# Mutating a nanobody against a Methylobacterium DUF6894 protein

The target was a DUF6894 domain-containing protein from Methylobacterium.

Target sequence: MLRYFFDVHDSGPQFDDTGTELAGPDEAYAKAKSLLPDIASELIPTGGDQRMFMVLVRDENGHAVYSATLAFAGQRLQR

Starting nanobody, numbered sequentially along the chain: DVQLVESGGGLVQAGGSLRVSCAASGYTLIKGYMGWFRQAPGKEREFVAAIKWSDGSTYYADSVKGRFTISRDSAKNTVYLQMNSLKPEDTAVYYCAAGFAVDESSTGSGFVWLYWGQGTQVTVSS

The predicted pose of the binder on its target:
Amino acid sequence: MLRYFFDVHDSGPQFDDTGTELAGPDEAYAKAKSLLPDIASELIPTGGDQRMFMVLVRDENGHAVYSATLAFAGQRLQR
Amino acid sequence: DVQLVESGGGLVQAGGSLRVSCAASGYTLIKGYMGWFRQAPGKEREFVAAIKWSDGSTYYADSVKGRFTISRDSAKNTVYLQMNSLKPEDTAVYYCAAGFAVDESSTGSGFVWLYWGQGTQVTVSS
């Protein structure tokens, strides 16, 4: 098992100081892809029309090994 | 903006009980978890309990199992920690946290805790 850290950027960075033990990098990439939509679904409904969420995966040596970004942009349309 | 506000801390004698509360705003609580941590002077912050909002599943540190109960009131977006049989070693600042699971198969680990309250002091006298 290897330890990976999942930092989240919403309006600023939230650093993961605990980490999660996973089998390897492919599992870490999959967890990041799963985590990002969960965060977005919680926060977009109560926020503004412009949101950007990023997950940065760091390995136990502190090296960034994966990043994923989800951007939301809504616009009211008037006739 | 996610905001977490703790309340209910205080001074209590050993063997007594106390309930702390945390109200959340800016967080829809569909996919998320709420949890409690504590930090005694000179020690690292430690996990106490967590609850999965959607189904009420609970997770506890071994040091508090059988004595503490985490619960939620969905209508108020509020999480509670009922602390019974309190010991002097339970003395700490108690922090509410909100977060998400990275690995749901883990008990008490595998979470990322994104938002934190300011804390409420619990002091247990002997």

All structures and binding effects described here were computed, not measured.

## G26E/Y27A/G32L

In the binder's CDR1, the backbones of G26 and G32 hydrogen-bonded to target T46 and E42 respectively, while Y27 lay against E42.

Together, the mutations were predicted to improve binding, and this variant became the template. The earlier contacts survived, A27 added a backbone hydrogen bond to T46, and L32 rested against E42. Leucine may have helped by covering the glutamate's nonpolar stem, though no mutation was tested alone.

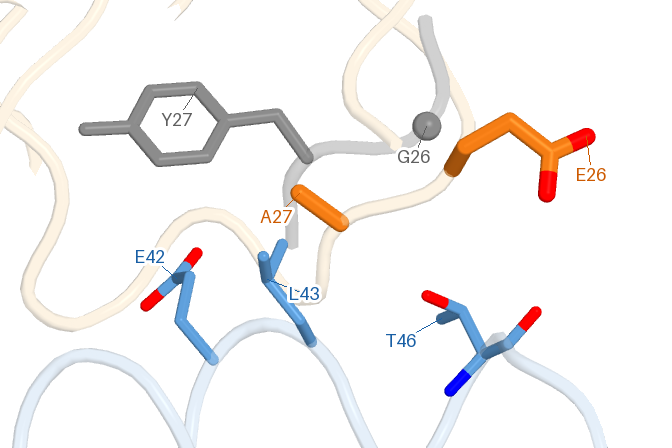
Y27A and G26E near target E42, L43 and T46, with old side chains gray, new ones orange and target residues blue. Here and below, any dashes link polar atoms that lie close in one sampled model; the text counts only contacts that most of the models share.

## F100M/G110E/L114S

In CDR3, F100 lay across target L35, D38, I39 and E42, G110 grazed T20, and L114 nestled against V8, Q14 and I39.

The predicted effect was strongly negative, and the template stayed. The model could not place this variant reliably. Losing an aromatic ring and a leucine together probably removed too much hydrophobic contact.

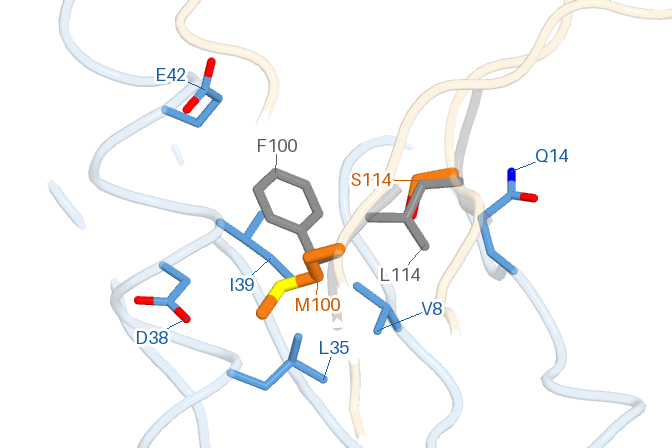
F100M and L114S overlaid on the template's pose, with target V8, Q14, L35 and I39.

## A27R/I30R/L32G

Binder A27 touched target E42 and hydrogen-bonded to T46. Both I30 and L32 bonded to E42 through their backbones, and L32 also leaned on it.

Predicted affinity fell, so the template was kept. R27 formed a salt bridge with E42 and R30 retained the backbone bond, but G32 had no stable contact. The new charge pair apparently could not offset losses at position 32 and elsewhere in CDR1.

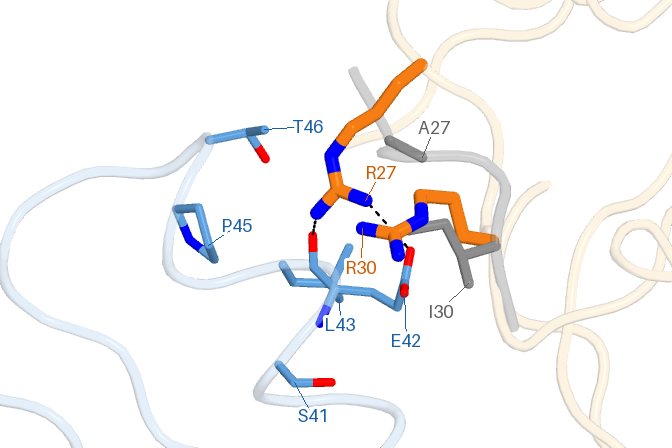
A27R and I30R near target E42 and T46, with the old binder overlaid on the new pose.

## A27Y/A101W/V102Y

Binder A27 contacted target E42 and T46, A101 only brushed L35, and V102 fitted against target F6, T20 and K31.

By the model, this variant was far less likely to bind, and it was dropped. No dependable pose emerged. The starting design had accommodated Y27, so crowding from the large rings at 101 and 102 seemed the likelier cause.

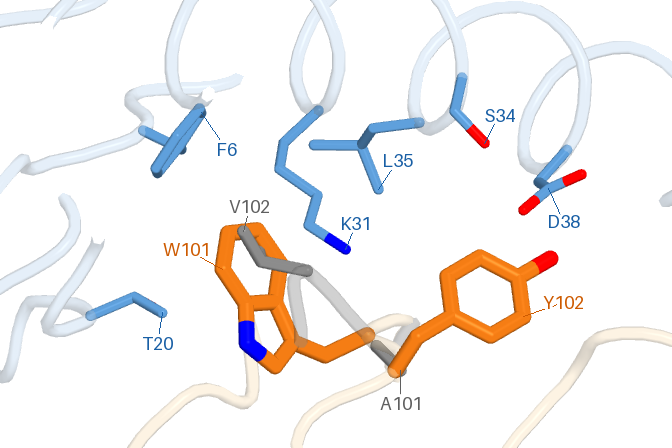
V102Y and A101W overlaid on the template's pose, near target F6, T20, K31 and L35.

## L29Y/D103F

The backbone of binder L29 hydrogen-bonded to target E42. Binder D103 touched L22 and formed a salt bridge with target K31, but also sat near the like-charged E27.

The pair was predicted to be harmless, without displacing the template. The pose shifted, with Y29 skimming L43 and F103 settling against T20 and L22. New nonpolar contact and relief from repulsion may have balanced the lost salt bridge.

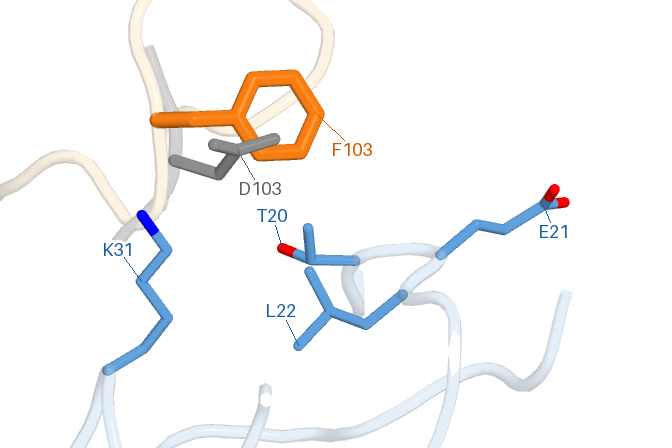
D103F beside target T20, L22 and K31.

## F100H/A101L/S109K

Binder F100 covered target L35, D38, I39 and E42. A101 made slight contact with L35, as did S109 with T18, G19 and T20.

These mutations were predicted to impair binding severely and were discarded. H100 still reached L35, D38 and I39 but lost E42, while L101 and K109 found no lasting partner. A smaller, more polar ring probably suited this largely nonpolar patch poorly, although the other mutations may have contributed.

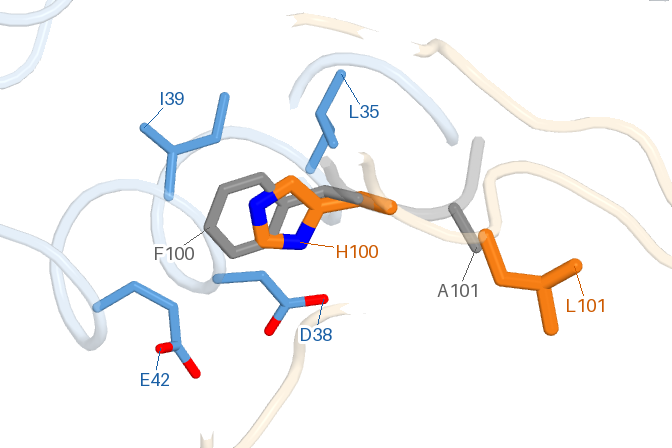
F100H and A101L near target L35, D38, I39 and E42.

## I30E/G110S

Binder I30 held target E42 by a backbone hydrogen bond, and G110 lay at the edge of T20.

Predicted affinity hardly moved, leaving the template in place. E30 kept the bond, and S110 made only glancing contact with G19 and T20. Because position 30 worked through its main chain, even an acidic side chain seemed tolerable.

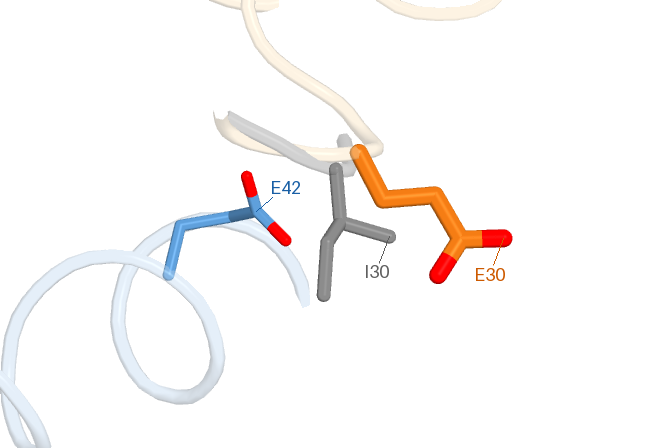
I30E beside target E42.

## A27Y/T28Y/V112F

Binder A27 contacted target E42 and T46, while T28 hydrogen-bonded to E42 and touched P45. In CDR3, V112 sat against F6, D16 and L35.

The combination was predicted to be very harmful and was not kept. Its placement on the target was uncertain. Tyrosine may have disrupted the hydrogen bonding at 28, or phenylalanine may have overfilled the space at 112.

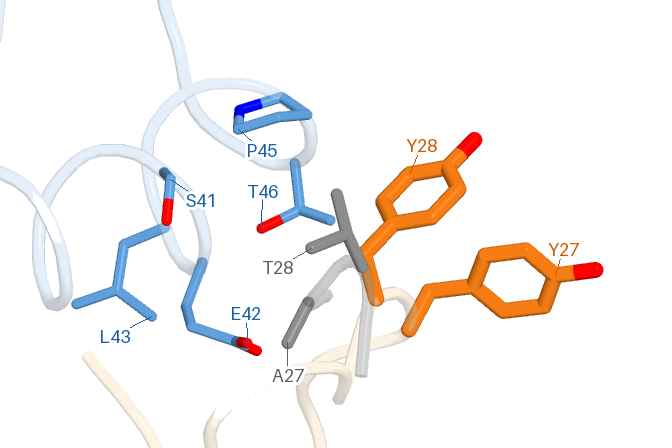
T28Y and A27Y with target E42, P45 and T46.

## I30K/Y115H

Binder I30 made its backbone bond to target E42, while Y115 hydrogen-bonded to D10 and rested on L43.

The predicted effect was neutral, and the template stood. K30 preserved the backbone bond, so position 30 had now accepted either charge. H115 lost the bond to D10 and only grazed L43, suggesting that the tyrosine's hydrogen bond was dispensable.

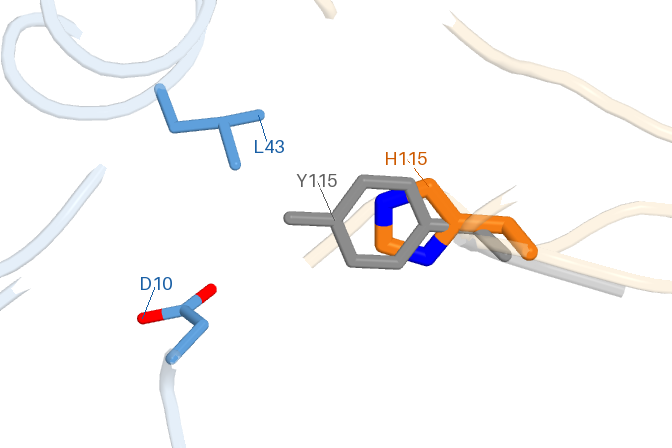
Y115H near target D10 and L43.

## E26Y/F100D/L114Q

The backbone of binder E26 bonded to target T46. F100 covered L35, D38, I39 and E42, and L114 met V8, Q14 and I39.

Predicted affinity fell sharply, and the variant was set aside. The model found no convincing arrangement of the complex. Polar groups replaced two hydrophobic side chains, and aspartate at 100 would probably have been repelled by target D38 and E42.

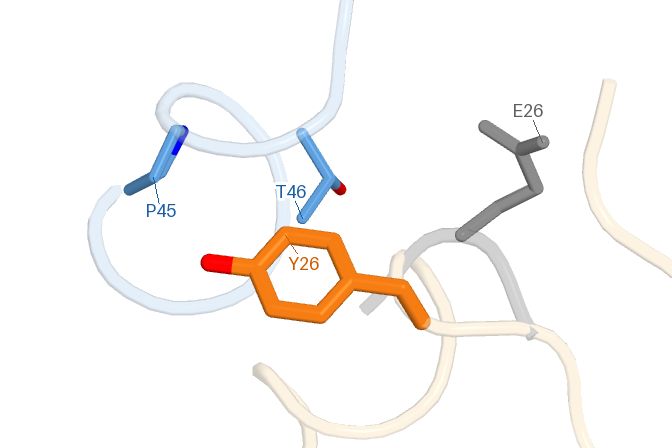
E26Y overlaid on the template's pose, beside target P45 and T46.

## L32I/Y115F

Binder L32 both leaned on target E42 and bonded to it through the backbone. Y115 bridged D10 and L43.

This variant was more likely to bind, by the model, and became the new template. I32 stayed against E42 and F115 against L43, though both positions lost their hydrogen bonds. Nearby, binder V112 gained contact with V8, and the backbone of L114 bonded to Q14. Removing the tyrosine hydroxyl may have let CDR3 settle more snugly, but the two mutations were not separated.

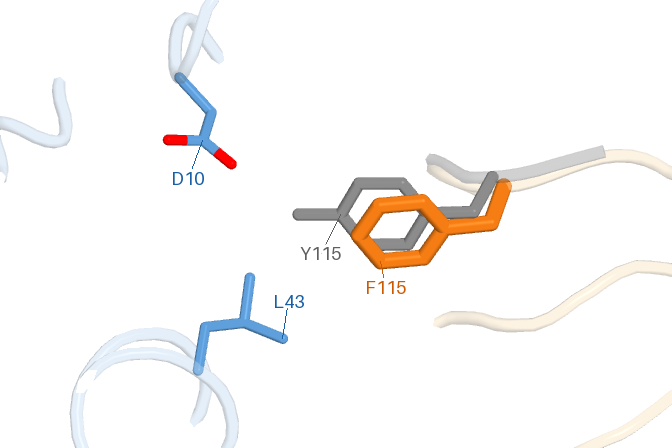
Y115F near target D10 and L43.

## E26G/I30R/I32G

In the new template, binder E26 only brushed target T46, I30 kept its backbone bond to E42, and I32 lay against E42.

The mutations were predicted to impair binding and were not carried forward. G26 and R30 behaved like their predecessors, whereas G32 lost steady contact. This echoed the earlier return to glycine and pointed to the missing side chain at 32, although both variants also carried R30.

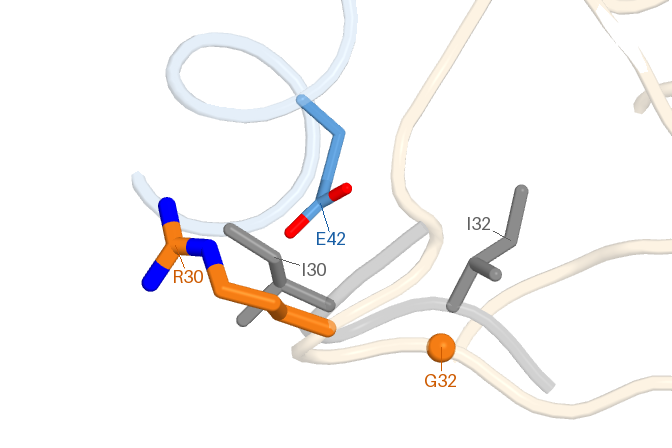
I30R and I32G beside target E42.

## E26N/I32V

Binder E26 had marginal contact with target T46, and I32 pressed against E42.

The model predicted essentially unchanged binding, so the template remained. N26 was equally peripheral, and V32 still reached E42. Binder T28 regained hydrogen bonds to E42 as binder K31 lost its own. A smaller branched side chain was apparently enough at 32.

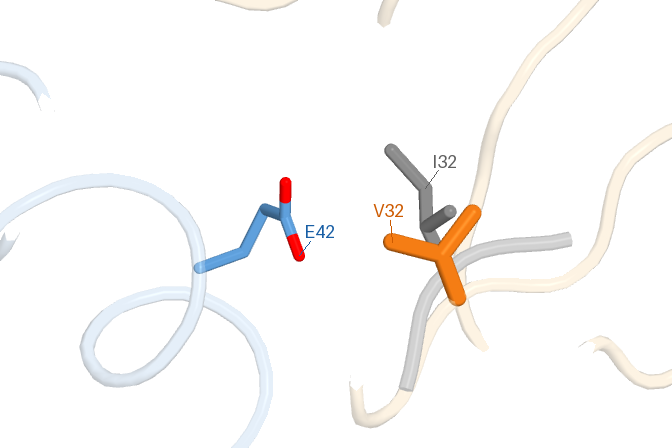
I32V beside target E42.

## I32V/A101N/F115V

Binder I32 contacted target E42, A101 skimmed L35, and F115 rested on L43.

A strongly negative effect was predicted, and the variant was rejected. It could not be positioned with any certainty. Since V32 had just been tolerated, suspicion fell on the larger, polar residue at 101 or the loss of the ring at 115.

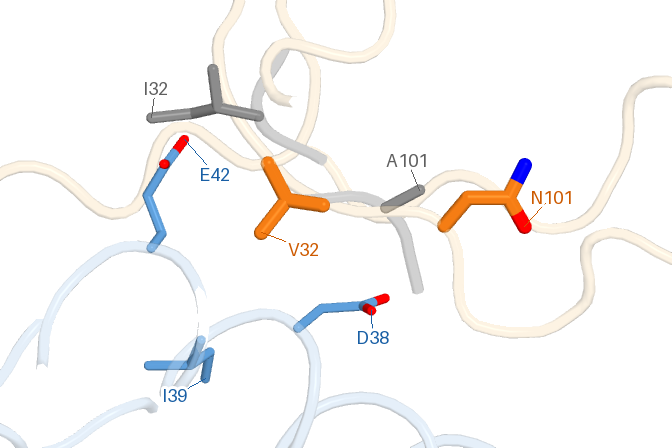
I32V and A101N near target D38, I39 and E42.

## L29R/F100L/G110A

Binder L29 lightly touched target E42, F100 lay on D38, I39 and E42, and G110 brushed G19 and T20.

By the model, binding became much less likely, and the template was retained. In a shifted pose, R29 formed a salt bridge with D10, L100 contacted L35 and I39, and A110 grazed T20. Binder I30 lost its bond to E42, and binder K31 its salt bridge with D38. Leucine may have been too small to replace the ring, or arginine may have pulled CDR1 out of position.

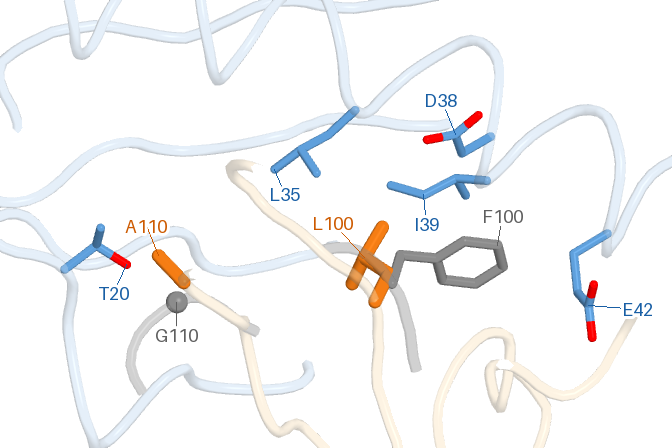
F100L and G110A with target T20, L35, D38, I39 and E42.

## K31N/F111K

Binder K31 formed a salt bridge with target D38 and a backbone hydrogen bond to E42. F111 made faint contact with D16 and T20.

The pair was predicted to be harmful and was not adopted. N31 still touched D38 but lost both polar interactions, and K111 merely brushed D16. Removing the positive charge beside an acidic stretch of helix was the likeliest explanation.

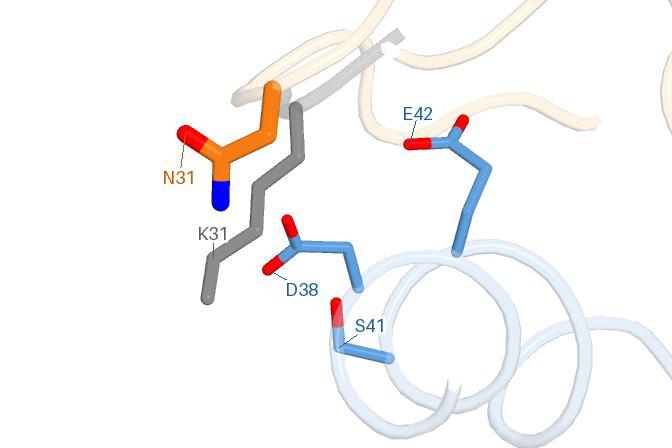
K31N near target D38, S41 and E42.

## The final design and what the target wants

The best design was the L32I/Y115F variant, which differed from the start by G26E/Y27A/G32I/Y115F. It was predicted to bind better than the starting nanobody, with a confidently modelled interface.

Final sequence: DVQLVESGGGLVQAGGSLRVSCAASEATLIKIYMGWFRQAPGKEREFVAAIKWSDGSTYYADSVKGRFTISRDSAKNTVYLQMNSLKPEDTAVYYCAAGFAVDESSTGSGFVWLFWGQGTQVTVSS

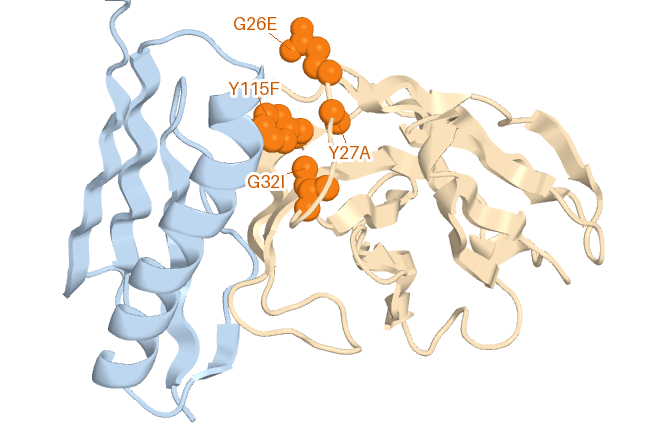
The final complex, with the target pale blue, the binder pale orange and side chains that differ from the start as orange spheres.

The predictions favored a CDR1 fitted to the acidic face of the target's helix: lysine at binder position 31 for D38, a backbone bond from 30 to E42, and an aliphatic side chain at 32 against E42. Position 30 tolerated glutamate or lysine, and 26 tolerated asparagine.

In CDR3, they favored phenylalanine at 100 over target D38, I39 and E42, with a small alanine beside it at 101. Compact valines at 102 and 112 met target F6, leucine at 114 covered V8, Q14 and I39, and phenylalanine at 115 rested on L43. Binder D103 paired with target K31, though that salt bridge appeared replaceable by nonpolar contact.

The predictions argued against replacing F100, enlarging 101, 102 or 112, making 114 polar, shrinking 115 to valine, removing the charge at 31 or returning 32 to glycine. New salt bridges from arginine at 27 or 29 did not rescue their variants. Because every variant combined mutations, these preferences are inferences from patterns, firmest where a change recurred, as at positions 32, 100 and 101.